Sequence variants of a minibinder against a Sphaerotilus TPR repeat protein

The target was a TPR repeat protein from Sphaerotilus: MHTLNTSSLRRCLSVLVLAGAPLGTAWAGYDDGVVAYQRGRHDVALKEFADAAARGDARAQRSLGLMHERGEGVPRDPAQAAECYRKAIAQGLASAQYNLAFVTQAPQSGAPVAVHLATSRP

The starting design was a 66-residue minibinder: SFQERLELSKDLLGDEPEEIKAEFHKRVDELKKVVDVNGPDADQKLYETFDKAILVAEVRKARRRR

All structures, and the effect of every sequence change, were inferred from computational predictions rather than measured.

1. Y47I scored below the starting design, which remained the template (the best design so far). Tyr47, in binder helix 3, had hydrogen-bonded to target Glu69 and Asn99 and also lay against Tyr98 and Phe102. Isoleucine could not be placed with confidence, but it has neither the hydroxyl nor the aromatic ring, which probably explained the result.

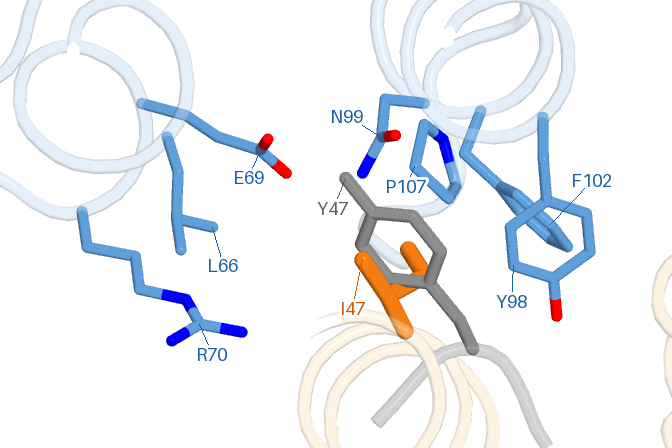
Y47I near target Glu69, Tyr98, Asn99 and Phe102, with the old side chain gray, the new one orange and target residues blue. Only one of the repeated predictions is pictured each time, with dashes for its possible hydrogen bonds; some don't hold up in repeat predictions, and the text doesn't count them.

2. E16D+D51V was a far poorer predicted binder. Glu16, in a binder loop, had formed a salt bridge with target Arg59 and a hydrogen bond with Ser95. Binder Asp51, in helix 3, had paired with target Arg70, hydrogen-bonded to Asn99 and touched Leu66. Aspartate shortened one side chain and valine made the other nonpolar, but neither was reliably positioned, and their effects could not be separated.

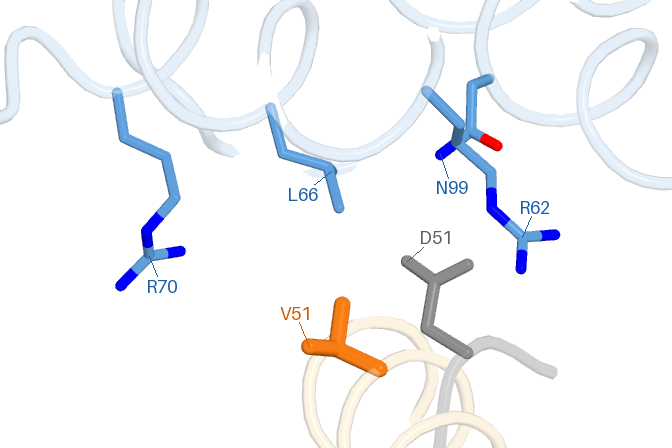
D51V with target Arg62, Leu66, Arg70 and Asn99.

3. R5K+A62R was predicted to weaken binding greatly. Arg5 in binder helix 1 had only grazed target Tyr98, whereas Ala62 in helix 3 had rested against target Asp31. A bulky arginine may have fitted poorly there despite its complementary charge, although the new geometry was uncertain and neither change was tested alone.

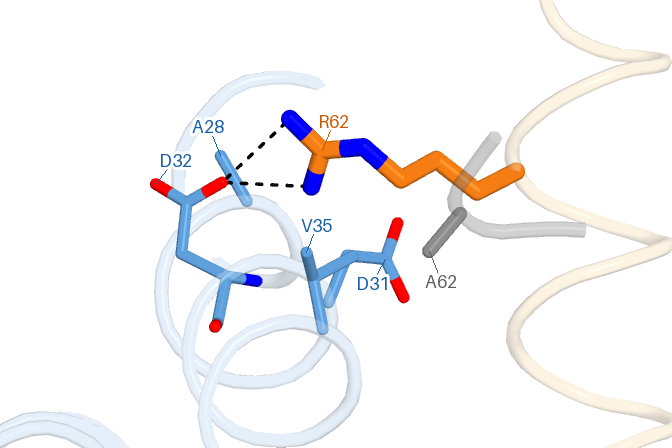
A62R with target Ala28, Asp31, Asp32 and Val35.

4. S9A was predicted to strengthen binding greatly and became the template. Ser9 in binder helix 1 had made little contact with target Tyr98, while alanine packed against it. A small nonpolar side chain probably suited the aromatic ring better than a hydroxyl did, and alanine's preference for helices may also have helped.

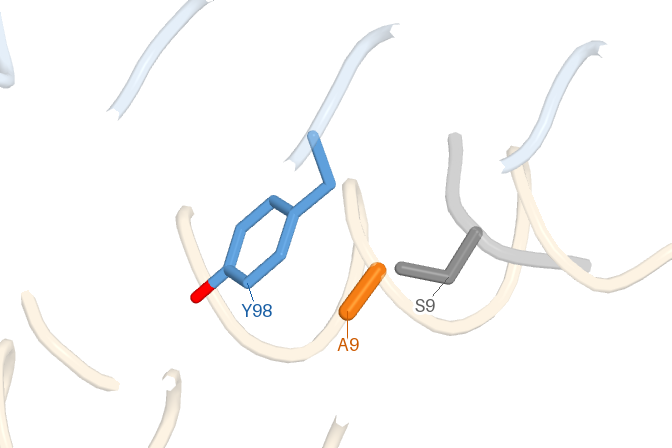
S9A beside target Tyr98.

5. D43P scored below the template and was set aside. Both aspartate and proline at this position in binder helix 3 only brushed target Phe102. Elsewhere, the backbone hydrogen bond between binder Leu12 and target Ser95 disappeared, so the rigid proline may have acted indirectly, by altering how the binder sat.

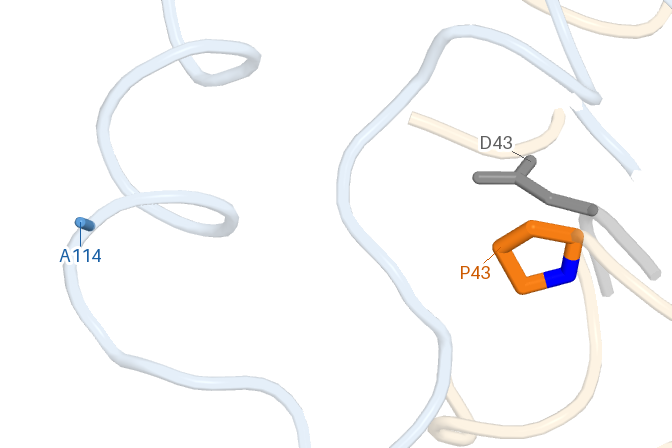
D43P near target Ala114.

6. With E16S, the design was expected to be a much weaker binder. The loop glutamate had engaged target Arg59 and Ser95, and no dependable placement emerged for the short, uncharged serine. The cost in this template could have come from losing those contacts or from serine's own effect on the loop.

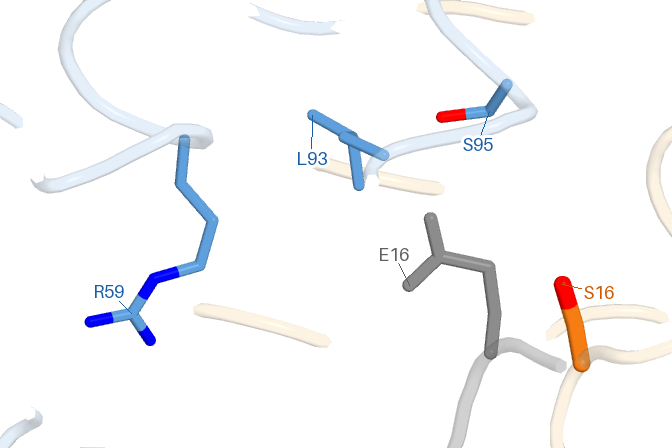
E16S with target Arg59, Leu93 and Ser95.

7. D43P+D51N was a better predicted binder, and both changes entered the template. In binder helix 3, Asn51 gave up aspartate's salt bridges to target Arg62 and Arg70, kept the hydrogen bond to Asn99 and packed against Leu66. Binder Pro43 remained peripheral, while Leu12 lost its backbone bond to target Ser95 and binder Glu58 its contact with target Val34. Because D43P alone had scored below the same template, the gain pointed to D51N, at least alongside proline. A neutral amide apparently suited this site despite the nearby arginines.

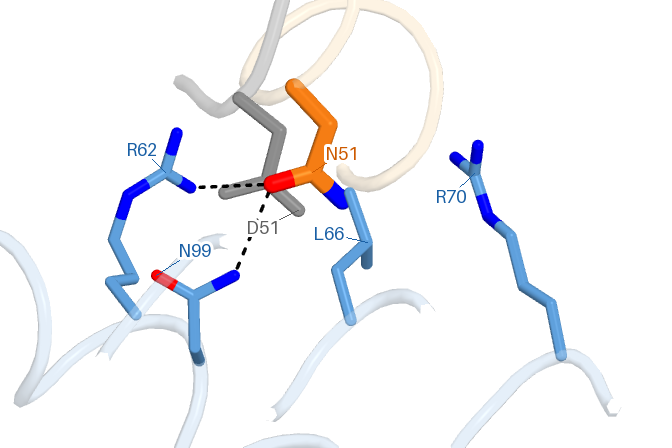
D51N with target Arg62, Leu66, Arg70 and Asn99.

8. L13S+V59T was predicted to diminish binding. Position 13 in binder helix 1 had only marginal contact with target Ser95 before and after. In helix 3, Val59 had touched target Val34 and Gln38, but threonine kept only Gln38, although binder Glu58 regained contact with Val34. Both changes replaced a hydrophobic side chain with a polar one, and either could have been responsible.

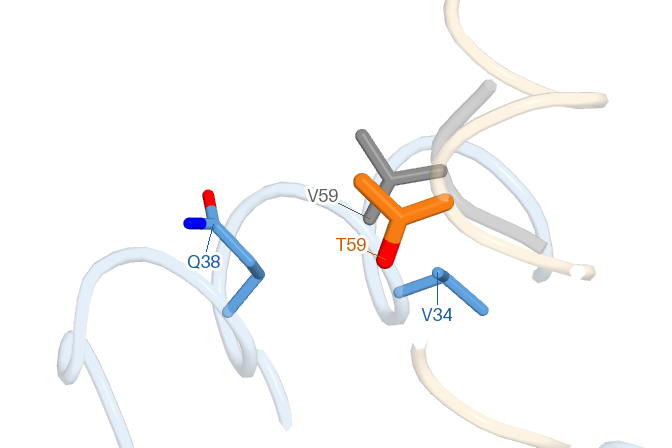
V59T with target Val34 and Gln38.

9. D11R scored above the template and was carried forward. Neither residue at this position in binder helix 1 made a persistent contact with the target, but the backbone hydrogen bond from neighbouring Leu12 to target Ser95 returned. The charge reversal may have helped indirectly by settling this part of the helix.

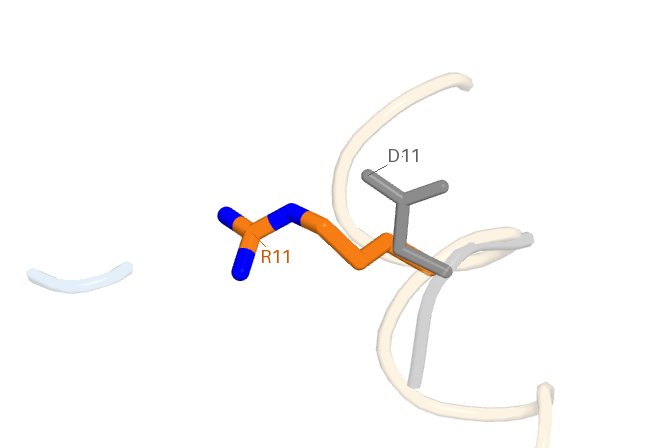
D11R, with no target residue near enough to be drawn.

10. L12E+E16T gave a poorer predicted binder. In binder helix 1, Glu12 preserved leucine's backbone bond to target Ser95 and its packing against Gln97 and Tyr98, but brought a charge to that surface. In the binder loop, Thr16 lost the salt bridge to target Arg59 and the hydrogen bond to Ser95. Either change might have outweighed a new contact between binder Val59 and target Val35.

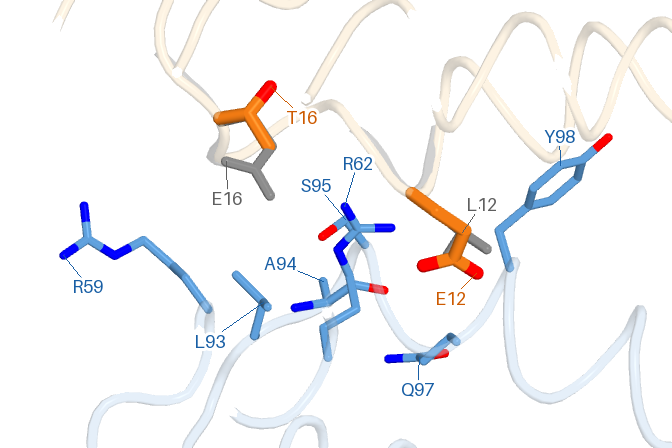
L12E+E16T with target Arg59, Ser95, Gln97 and Tyr98.

11. Q44V left predicted binding about the same and was not kept. Gln44 in binder helix 3 had lain against target Phe102, which the shorter valine scarcely reached. Binder Glu16 gained a salt bridge to target Arg62, while binder Leu12 lost its backbone bond to target Ser95. These shifts may have been minor or may have cancelled out.

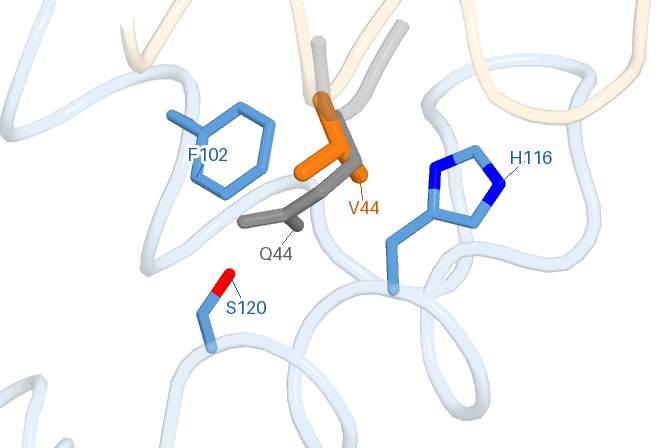
Q44V with target Phe102, His116 and Ser120.

12. The L13I+E58L variant was expected to be a weaker binder. Binder Ile13, like leucine, only skimmed target Ser95. In binder helix 3, Leu58 touched target Tyr30 and Arg59 but could not reproduce glutamate's hydrogen bond to the former or salt bridge to the latter. That loss was a plausible cause, though L13I could not be excluded.

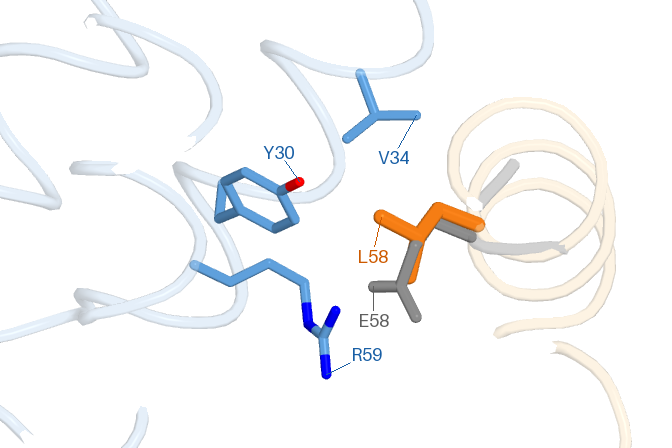
E58L with target Tyr30, Val34 and Arg59.

13. R5K+P17D scored about level with the template, which was retained. Binder Lys5 kept only target Tyr98 among arginine's glancing contacts, and Asp17 in the binder loop lost proline's faint contact with target Arg59. Elsewhere, binder Glu16 paired with target Arg62, and binder Arg65 met target Asp31 while nearing the like-charged Arg59. Both changed positions seemed peripheral.

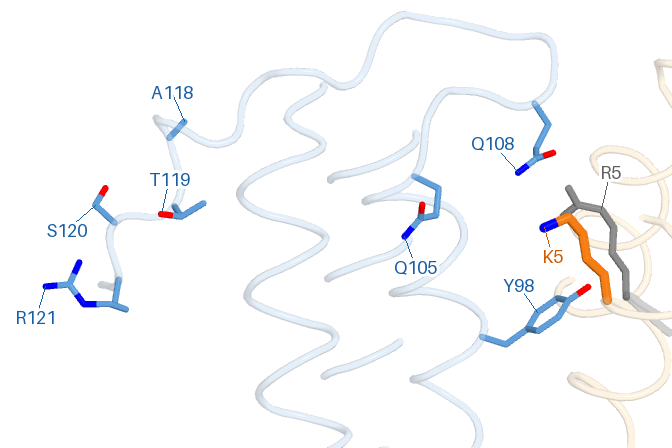
R5K with target Tyr98, Gln105, Ser120 and Arg121.

14. F50L was predicted to weaken binding. Phe50 in binder helix 3 had spanned target Ser95 and Tyr98, whereas leucine reached only Tyr98. Binder Leu12 also lost its backbone bond to Ser95, and new contacts from binder Glu16 to target Arg62 and binder Glu58 to target Val34 did not compensate. The larger ring probably filled this space better.

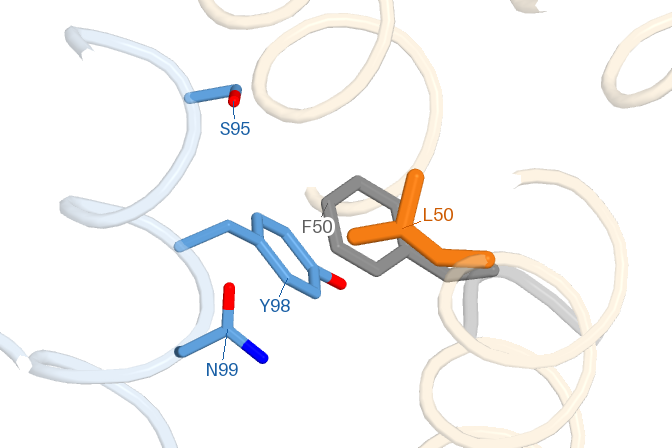
F50L with target Ser95, Tyr98 and Asn99.

15. E16A+K61M was predicted to boost binding and became the template. Binder Ala16 gave up the loop's contacts with target Arg59 and Ser95, while Met61 in helix 3 removed a positive charge close to Arg59. Neither new residue contacted the target steadily, and binder Arg65 came near Arg59. Relief of the lysine's repulsion may have made the glutamate dispensable, but neither change could be credited alone.

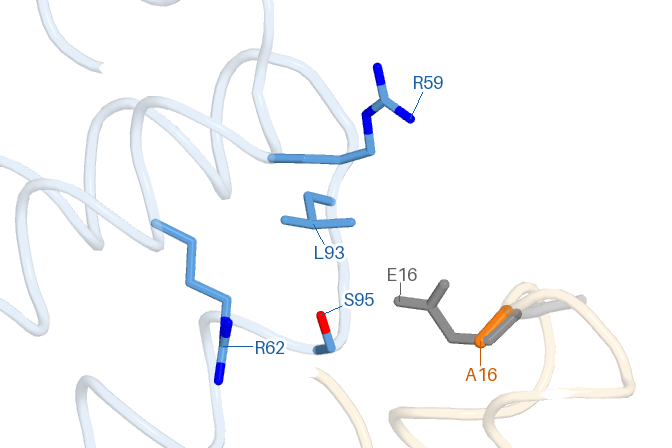
E16A with target Arg59, Arg62, Leu93 and Ser95.

16. N51E+R66G scored below the template. Binder Glu51 replaced asparagine's hydrogen bond to target Arg62 with a salt bridge and kept the contacts with Leu66 and Asn99. At the binder's C terminus, Gly66 lost arginine's light contacts with target Asp32 and Val35. The contacts did not readily explain the result, which could have reflected either change.

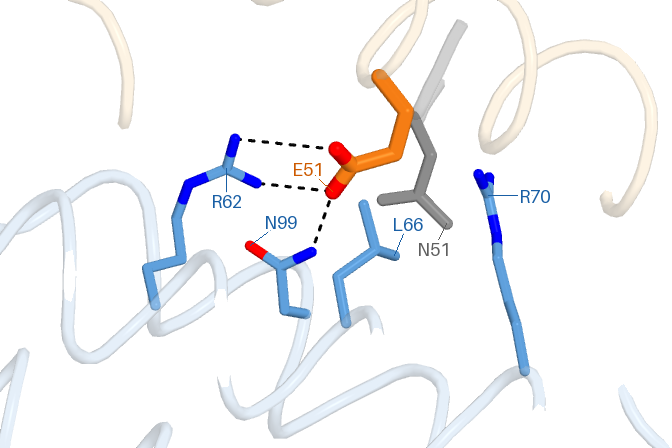
N51E with target Arg62, Leu66, Arg70 and Asn99.

The best design came from trial 15 and carried S9A+D11R+E16A+D43P+D51N+K61M. It was a far better predicted binder than the start, with a confidently modelled interface: SFQERLELAKRLLGDAPEEIKAEFHKRVDELKKVVDVNGPDAPQKLYETFNKAILVAEVRMARRRR

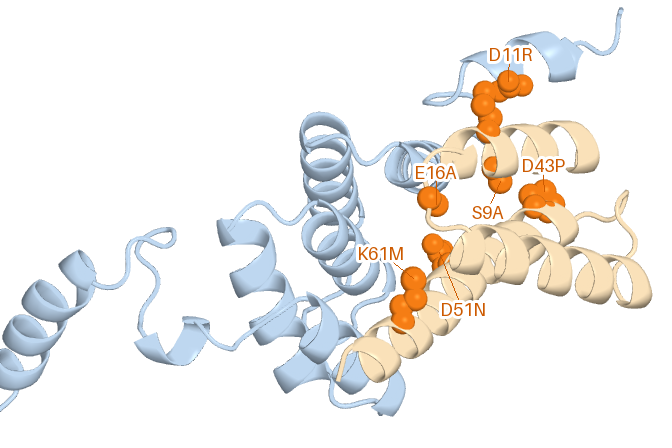
The final complex, with the target pale blue, the binder pale orange and side chains that differ from the start as orange spheres.

Overall, the predictions favored nonpolar packing around target Tyr98, supplied by binder Leu8, Ala9 and Leu12 and the aromatic Tyr47 and Phe50. Tyr47 also hydrogen-bonded to target Glu69 and Asn99. At binder position 51, the preferred residue was a neutral asparagine bonded to target Arg62 and Asn99. Binder Ile54 and Leu55, never varied, lay against target Arg62 and Tyr37. Paired changes suggested, less firmly, keeping the binder's polar Glu58 by target Tyr30, its hydrophobic Val59 by target Val34 and its small Ala62 by target Asp31. Binder Arg11 was favored without any steady contact.

The predictions argued against aliphatic replacements for the two aromatic residues, serine at binder position 9 or 16, and Pro43 without Asn51. Replacing binder Glu16 was favorable only as alanine together with Met61. Salt bridges to the target's arginines were an unreliable guide, and the highest-ranked design relied mainly on close packing and hydrogen bonds.